GhoS is an endoribonuclease from Salmonella enterica, and here it is the target of a 65-residue helical minibinder.

Target sequence, which may be one domain of the protein: MNINTYIITFNDISNLPVKTAVLDAVLLPEGFSKIIADSYGIPRQLPLGSYAVINTMSKSGTERMIKFVCSKNLSIEPEFKTTLRDDYIF

Starting binder: NNELLTPQQRYDFRMLLKQFERQAERLPPEVQDDYRQRLAEIKSEGPEEIATFDEHVKLLQEALQ

Co-folded model of the target and the binder:
């Protein structure tokens, strides 16, 4: 079982039908974070509309969970990218 | 094979512990105290006393069961 860290970046955050504070209120309790350590262990604040999550799911599994959470709690189907933290440029 | 955790792994472990502590509120009340006690024991042992990141994660996952 592998632990994966993903960075989720919502496309066109300014064009979402919900404010980012509302998105935070839904995602943060589900284990998402706006801060994640870089490869040196330094905590880095992610840009507005980006979130980190650590889990044991695949990339596609993580994407399905995000779609479910947004649909269920916010009635939106946002566009986003999912990147492994190791591939993310801080 | 008993390497110390990297600084990134230490941060990730603390983040996972916080996530598991939050999830305790979603458990049936009759198991919440036992679950929280197991998390506190893992937290007090510290990441430096456990050899690898995978071993730390296994301890956290076992606490859920």
């Amino acid at each position: 079982m592998n632990i994966n860290t993903y960075i989720i970046t919502f496309n066109d955050i300014s064009n979402l039908p919900v404010k980012t504070a509302v998105l935070d209120a839904v995602l943060l309790p589900e284990g998402f974070s706006k801060i994640i350590a870089d490869s040196y262990g330094i905590p880095r604040q992610l840009p507005l509309g980006s979130y980190a999550v650590i889990n044991t799911m695949s990339k596609s599994g993580t994407e399905r969970m995000i779609k479910f959470v947004c649909s269920k709690n916010l009635s939106i189907e946002p566009e986003f990218k999912t990147t492994l933290r190791d591939d993310y440029i801080f | 094979n008993n390497e110390l955790l990297t600084p990134q792994q230490r941060y990730d472990f603390r983040m996972l512990l916080k996530q598991f502590e939050r999830q305790a509120e979603r458990l049936p009340p009759e198991v919440q105290d036992d679950y929280r006690q197991r998390l506190a024991e893992i937290k007090s042992e510290g990441p430096e006393e456990i050899a690898t990141f995978d071993e730390h994660v296994k301890l956290l996952q076992e606490a859920l069961q």

The site on GhoS includes the stretch from Pro29 to Pro43, the N-terminal residues Met1 to Thr5, and Ile54, Thr56 and Arg85. It mixes hydrophobic side chains with polar and charged ones. Every change below is made in the binder, and the residues it touches belong to the target. All structures and binding outcomes are computed predictions rather than measurements.

## Step 1: Positions 11, 15 and 19

In the binder's first helix, Tyr11 rests on Ile36, Ala37 and Pro43, Met15 on Ser33, Ile36 and Ile54, and Gln19 on Gly31. Would you keep Tyr11Gly + Met15Phe + Gln19Leu or drop it?

Drop it; predicted binding suffers. The variant has no reliable placement on the target. Glycine removes an aromatic ring and tends to loosen helices, which may contribute.

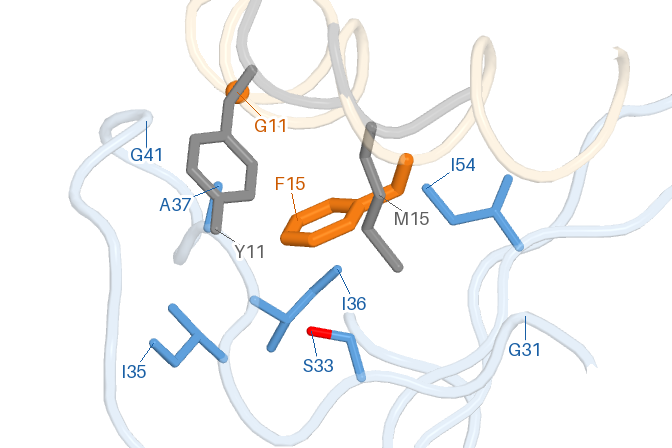
Met15Phe and Tyr11Gly near the target's Ile36, Ala37 and Ile54, with old side chains gray, new ones orange and target residues blue. Throughout, dashed lines are the polar contacts of just the one model drawn; the text goes by what most predictions agree on, which may be fewer bonds.

## Step 2: Positions 12 and 16

Asp12 forms a salt bridge with Arg85, and both it and the binder's Leu16 lie against Ile54. Is Asp12Leu + Leu16Trp enhancing, neutral or detrimental?

Detrimental to predicted affinity. No convincing complex emerges. Leucine cannot pair with the arginine's charge, and tryptophan may crowd Ile54.

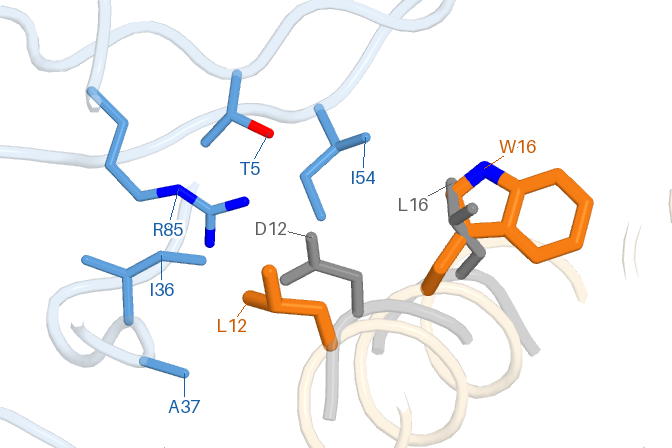
Asp12Leu + Leu16Trp laid onto the earlier pose, near the target's Ile54 and Arg85.

## Step 3: Positions 11 and 15

Tyr11 and Met15 share Ile36, with the tyrosine also reaching Ala37 and Pro43, and the methionine Ser33 and Ile54. What does Tyr11Trp + Met15Ala do to binding?

It enhances predicted binding and becomes the best design so far. Trp11 covers Ile35, Ile36 and Ala37, while Ala15 only grazes Ile54. The broader ring plausibly suits this hydrophobic strand, and alanine may give it room while supporting the helix.

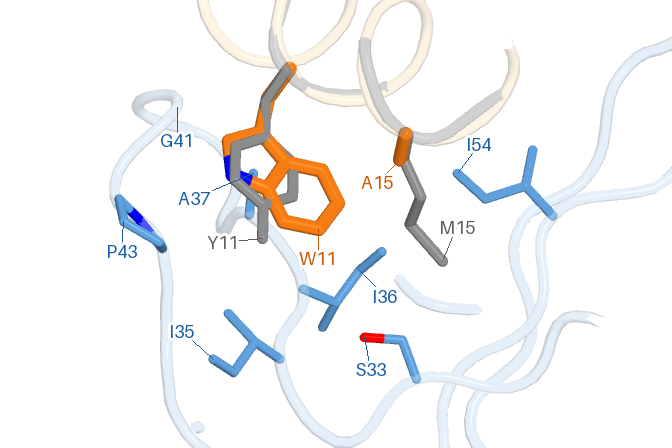
Tyr11Trp + Met15Ala beside the target's Ile35, Ile36, Ala37 and Ile54.

## Step 4: Positions 16 and 19

Leu16 sits against Ile54, and Gln19 against Gly31. Does Leu16Trp + Gln19Leu retain, exceed or fall short of the binding of the best design so far?

It is predicted to fall far short, with no dependable binding arrangement. Both changes have appeared in earlier losses. Tryptophan may be too bulky beside Ile54, but neither is tested alone.

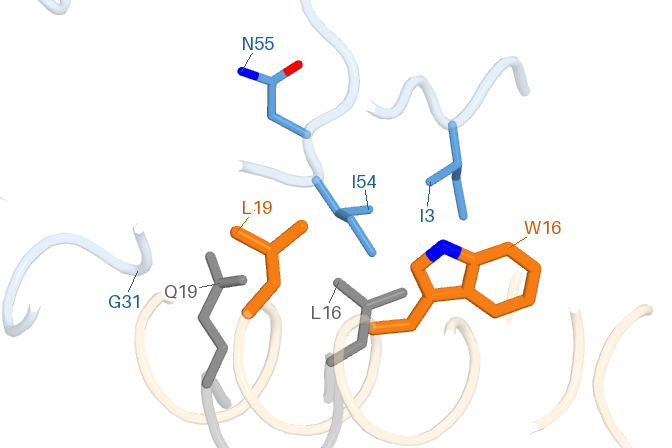
Leu16Trp + Gln19Leu near the target's Gly31 and Ile54.

## Step 5: Positions 8 and 53

Gln8 hydrogen-bonds to the backbone of Asp38 and touches Arg85, while Phe53, in the third helix, meets Ile3. With Gln8Arg + Phe53Trp as the only difference, would binding stay the same?

No, it is expected to decrease. Arg8 touches Ser39 and gains a salt bridge with Asp86, but sits close to the positive Arg85, where repulsion may offset that gain. Trp53 still meets Ile3. Elsewhere in the binder, Gln61 replaces Lys58 against Met1, and Gln19 loses its contact with Gly31.

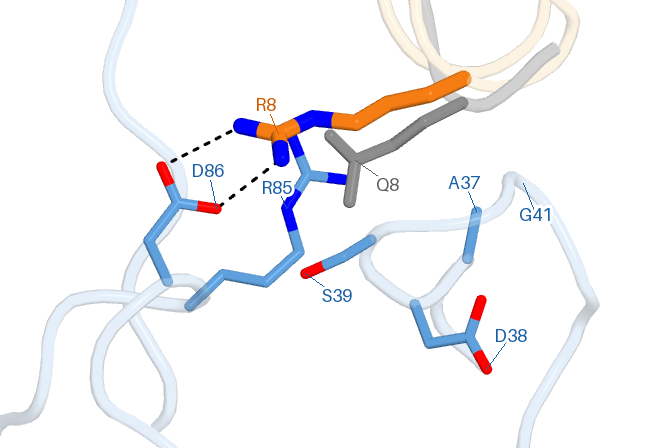
Gln8Arg among the target's Asp38, Ser39, Arg85 and Asp86.

## Step 6: Positions 22 and 58

Arg22 brushes Leu28 and Gly31, and Lys58 lies along Met1. Does Arg22Pro + Lys58Met improve binding, or is it a liability?

It's a predicted liability. Met58 keeps the contact with Met1, but Pro22 has no lasting partner and the binder's Val57 comes away from Ile3. Proline lacks the backbone hydrogen a helix needs, so it may distort the first helix.

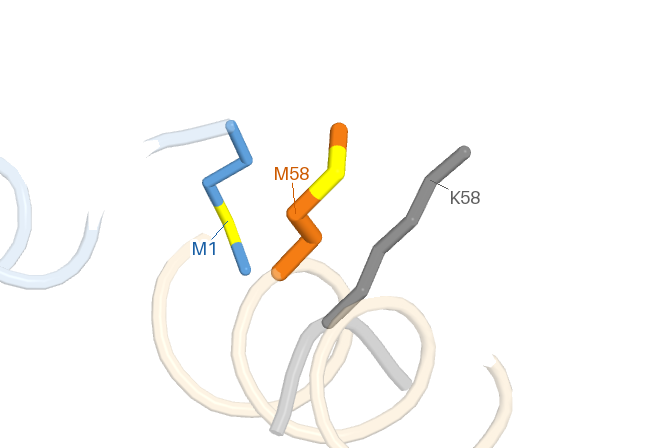
Lys58Met beside the target's Met1.

## Step 7: Positions 11 and 26

Trp11 covers Ile35 through Ala37, and Arg26 makes a salt bridge with Glu30. Is Trp11Pro + Arg26Pro one to keep or to drop?

Drop it; modelled binding suffers badly. The binder no longer docks convincingly, probably because it gives up both the ring and the charge pair while taking two prolines into one helix.

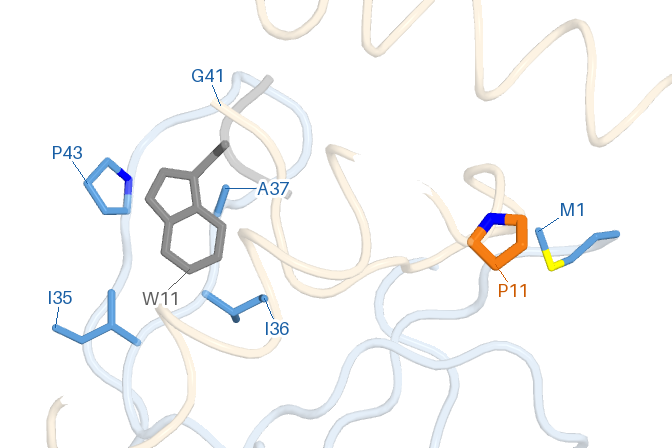
Trp11Pro laid onto the earlier pose, by the target's Ile35, Ile36 and Ala37.

## Step 8: Positions 7 and 11

Pro7 lightly touches Tyr40 and Gly41, a helical turn from where Trp11 meets Ile35 through Ala37. How would you classify Pro7Ser + Trp11His: enhancing, neutral or detrimental?

Strongly detrimental in the prediction, which yields no trustworthy complex. Histidine is aromatic, but smaller and more polar than tryptophan, and probably covers the isoleucines less well.

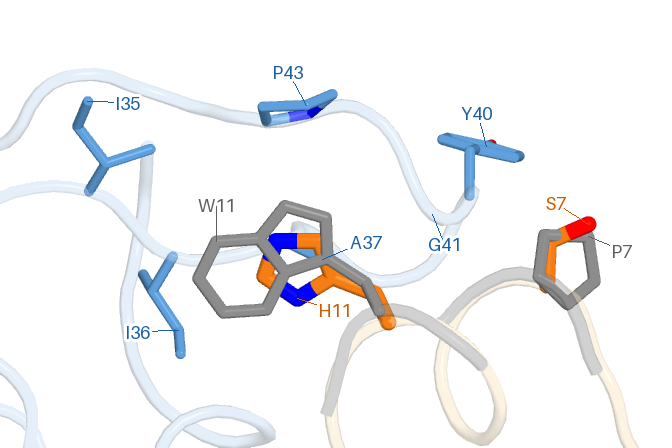
Pro7Ser + Trp11His near the target's Ile35, Ile36, Tyr40 and Gly41.

## Step 9: Positions 11 and 57

Val57 leans on Ile3 from the third helix, while Trp11 covers the strand around Ile36. What is the consequence of Trp11Asn + Val57Lys?

Greatly reduced predicted binding, with the binder's position left uncertain. Both changes put polar groups where hydrophobic contacts were, which may weaken two patches at once.

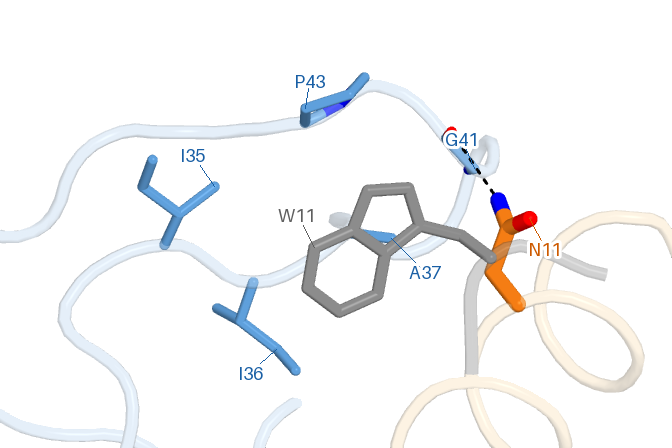
Trp11Asn by the target's Ile35, Ile36 and Ala37.

## Step 10: Positions 8 and 58

Gln8 contacts Asp38 and Arg85, and Lys58 contacts Met1. Does Gln8Val + Lys58Ala match, exceed or fall short of the best design so far?

Its computed binding falls far short, and no clear docking remains. Valine's branched side chain is a modest helix former, and alanine may be too short to reach Met1.

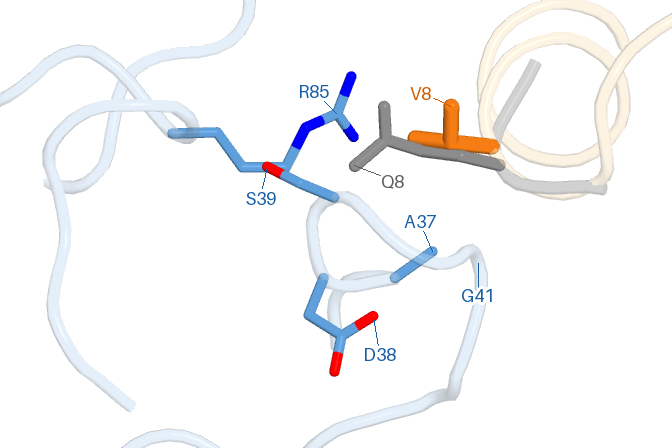
Gln8Val near the target's Asp38, Ser39 and Arg85.

## Step 11: Positions 22, 54 and 57

Arg22 skims Leu28 and Gly31, Asp54 skims Met1 and Ile3, and Val57 rests on Ile3. Would binding be unchanged by Arg22Tyr + Asp54Ala + Val57Pro?

No, it is predicted to drop sharply. There is no reliable complex to inspect, but a proline within the third helix is a natural suspect.

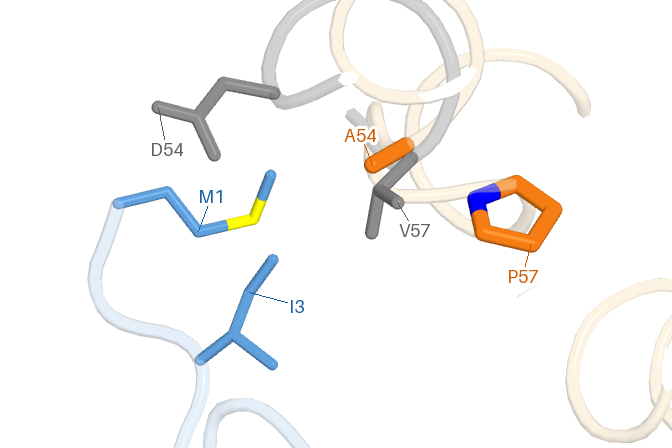
Asp54Ala and Val57Pro laid onto the earlier pose, beside the target's Met1 and Ile3.

## Step 12: Positions 19 and 53

Gln19 touches Gly31, and Phe53 touches Ile3. Is Gln19Leu + Phe53Tyr an improvement or a liability?

A serious liability for predicted binding, with no settled placement. Tyrosine's hydroxyl may be unwelcome in hydrophobic surroundings. Leu19 also appears in its third losing variant, though always with other changes.

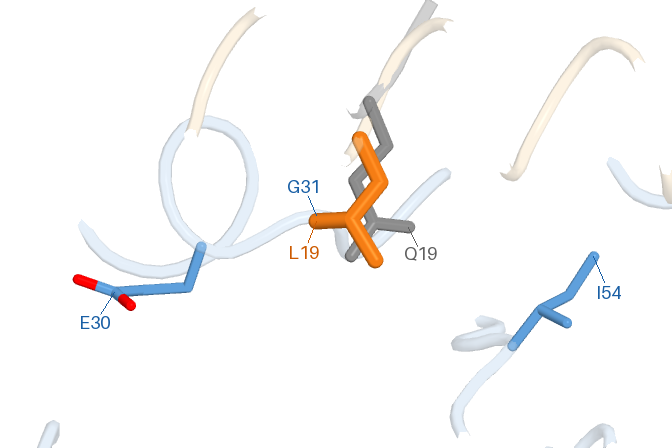
Gln19Leu near the target's Glu30, Gly31 and Ile54.

## Step 13: Positions 11 and 12

Trp11 lies over Ile35 through Ala37, and its neighbour Asp12 touches Ile54 and pairs with Arg85. Would you keep Trp11Ser + Asp12Gln?

Drop it; expected binding suffers greatly, and the binder finds no convincing seat. Serine offers little hydrophobic surface and glutamine has no charge, so both interactions are probably compromised.

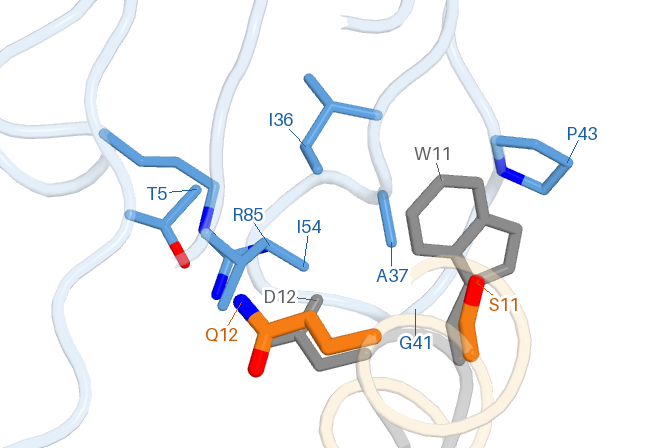
Trp11Ser + Asp12Gln laid onto the earlier pose, near the target's Ile36, Ile54 and Arg85.

## Step 14: Positions 54 and 61

In the third helix, Asp54 only just reaches Met1 and Ile3, and Gln61 has no consistent partner. Is Asp54Arg + Gln61Leu enhancing, neutral or detrimental?

Enhancing for predicted affinity, so both changes carry forward. Leu61 now rests on Thr56, while Arg54 touches Met1 and Ile3 only lightly. The added nonpolar contact may help, although the charge reversal could also matter.

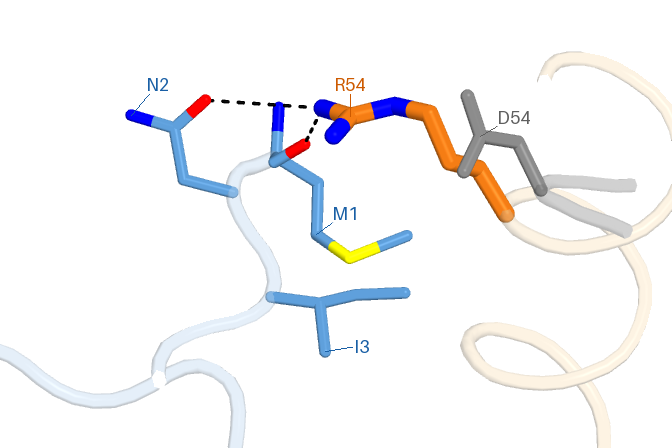
Asp54Arg beside the target's Met1, Asn2 and Ile3.

## Step 15: Positions 8 and 49

Gln8 still hydrogen-bonds to the Asp38 backbone and touches Arg85, while Glu49, in a binder loop, has no regular target contact. What does Gln8Ala + Glu49Thr mean for binding?

Enhanced predicted binding, making this the best design so far. Ala8 sits against Ser39, Thr49 stays off the interface, and the binder's Asp12 gains a hydrogen bond to Thr5. A small, helix-friendly residue may let the helix settle better, repaying the lost hydrogen bond, though Thr49 could contribute indirectly.

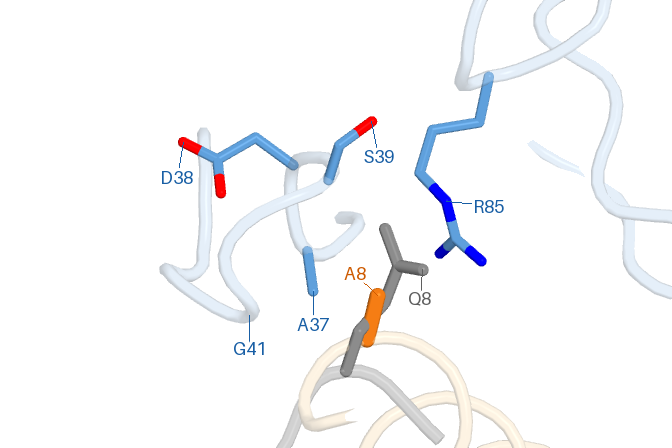
Gln8Ala near the target's Asp38, Ser39 and Arg85.

## Step 16: Positions 38 and 58

The binder's Arg38, in its second helix, makes no sustained contact, and Lys58 lies on Met1. Does Arg38Ala + Lys58Leu retain the binding of the best design so far, exceed it or fall short?

It is predicted to fall short. Leu58 still meets Met1 and Ala38 remains off the interface, so the contacts don't explain the loss.

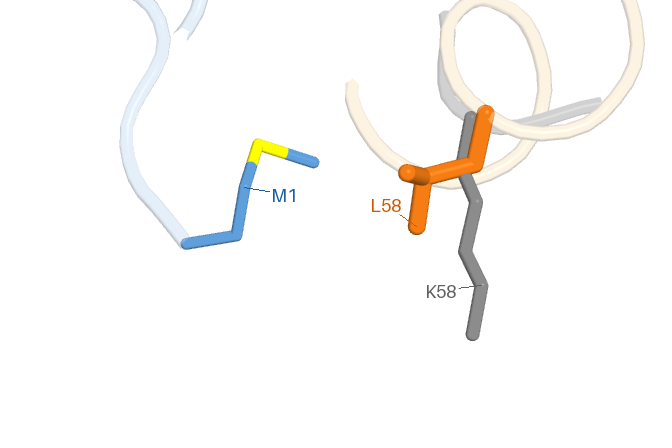
Lys58Leu beside the target's Met1.

## Step 17: Positions 19, 47 and 50

Gln19 now only grazes Gly31 and Ile54. The binder's Pro47, in a loop, and Ile50, in the third helix, have no stable target partners. If Gln19Phe + Pro47Ala + Ile50Val were the only difference, would binding stay the same?

No, it is predicted to increase, and all three changes are kept. Phe19 lies against Gly31, while Ala47 and Val50 gain no lasting contacts. Glycine leaves its backbone accessible, which may suit a flat ring better than a branched leucine, but the other two changes may share the credit.

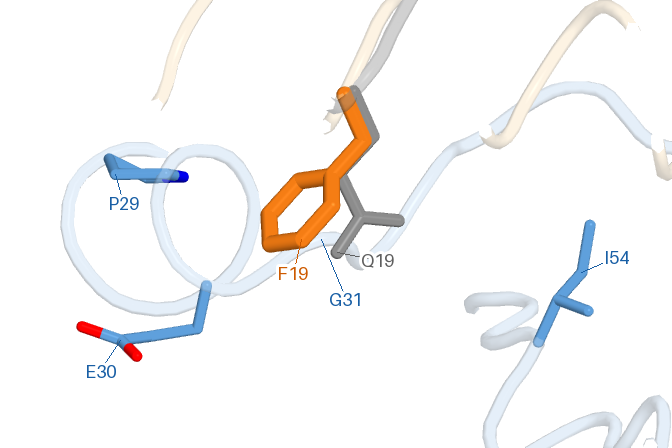
Gln19Phe near the target's Pro29, Glu30, Gly31 and Ile54.

## Step 18: Positions 8, 58 and 61

Ala8 touches Ser39, Lys58 touches Met1, and Leu61 by now just brushes Thr56. Does Ala8Tyr + Lys58Ala + Leu61Met help binding, or is it a liability?

It's a large predicted liability, leaving no credible complex. Tyrosine may overfill the space by Ser39, and Lys58Ala again features in a steep loss.

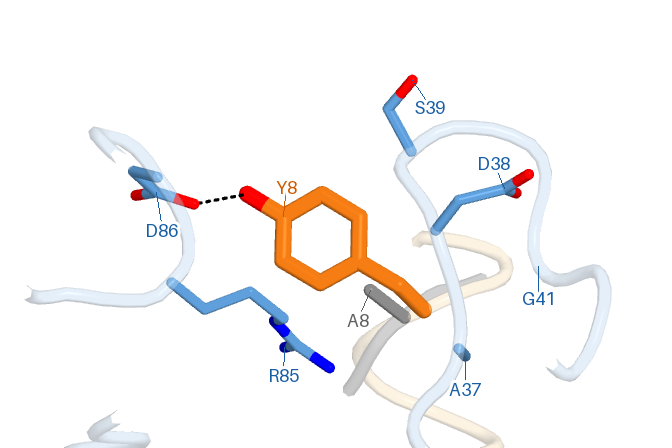
Ala8Tyr among the target's Asp38, Ser39, Arg85 and Asp86.

## Step 19: Positions 7, 23 and 57

Pro7 skims Tyr40 and Gly41, Gln23 skims Pro29, and Val57 sits on Ile3. Should Pro7Met + Gln23Phe + Val57Ile be kept or dropped?

Dropped; computed binding suffers heavily. The binder cannot be placed with confidence, so the cause is unclear. All three side chains grow, making crowding one possibility.

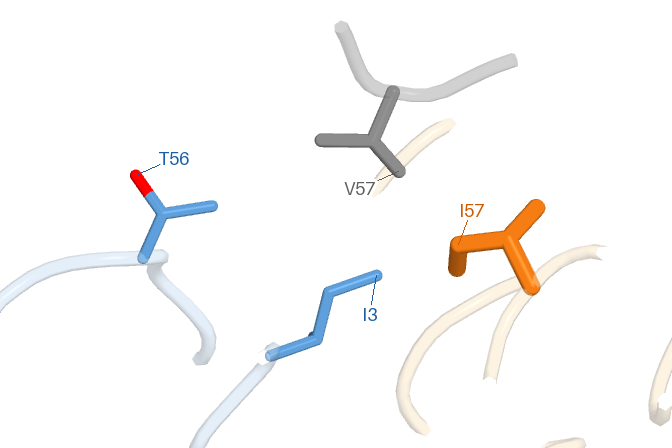
Val57Ile laid onto the earlier pose, near the target's Ile3 and Thr56.

## What GhoS wants from a binder

The best design overall comes from step 17 and is predicted to bind far better than the start. It carries Gln8Ala + Tyr11Trp + Met15Ala + Gln19Phe + Pro47Ala + Glu49Thr + Ile50Val + Asp54Arg + Gln61Leu.

Final binder: NNELLTPAQRWDFRALLKFFERQAERLPPEVQDDYRQRLAEIKSEGAETVATFREHVKLLLEALQ

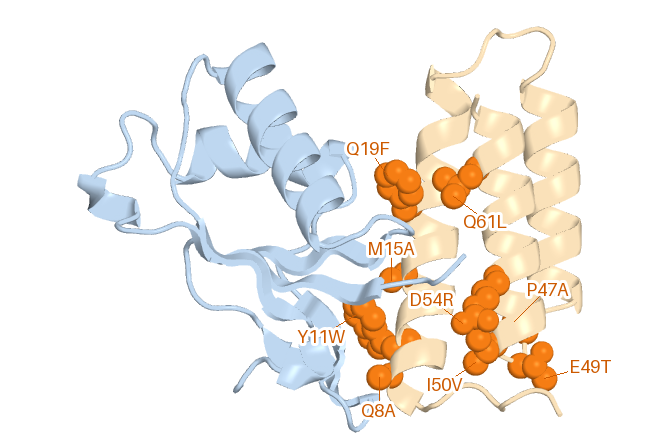
The whole final complex, with the target pale blue, the binder pale orange and side chains that differ from the start as orange spheres.

Every step combines changes, so preferences at single positions are inferences. On the binder's first helix, the predictions favor tryptophan at 11 over the target's Ile35, Ile36 and Ala37. They favor aspartate at 12, which pairs with Arg85, hydrogen-bonds to Thr5 and touches Ile54. Leucine at 16 against Ile54, a flat aromatic ring at 19 against Gly31, and small alanines at 8 and 15 complete that face.

On the third helix, the predictions favor a grip on the target's N-terminus. The binder's Phe53 and Val57 supply hydrophobic contact with Ile3, and Lys58 lies along Met1. In the final model, its Arg54 rests on both of those target residues and hydrogen-bonds to Asn2 and the Met1 backbone.

The predictions disfavor variants that put proline into either helix, shrink the side chain at 11, remove the charge at 12 or replace Lys58. Variants with arginine, valine or tyrosine at 8, tryptophan at 16, leucine at 19, or substitutions at 53 or 57 also fare worse. Extra hydrophobic bulk appears to pay only where the target offers a surface that fits it.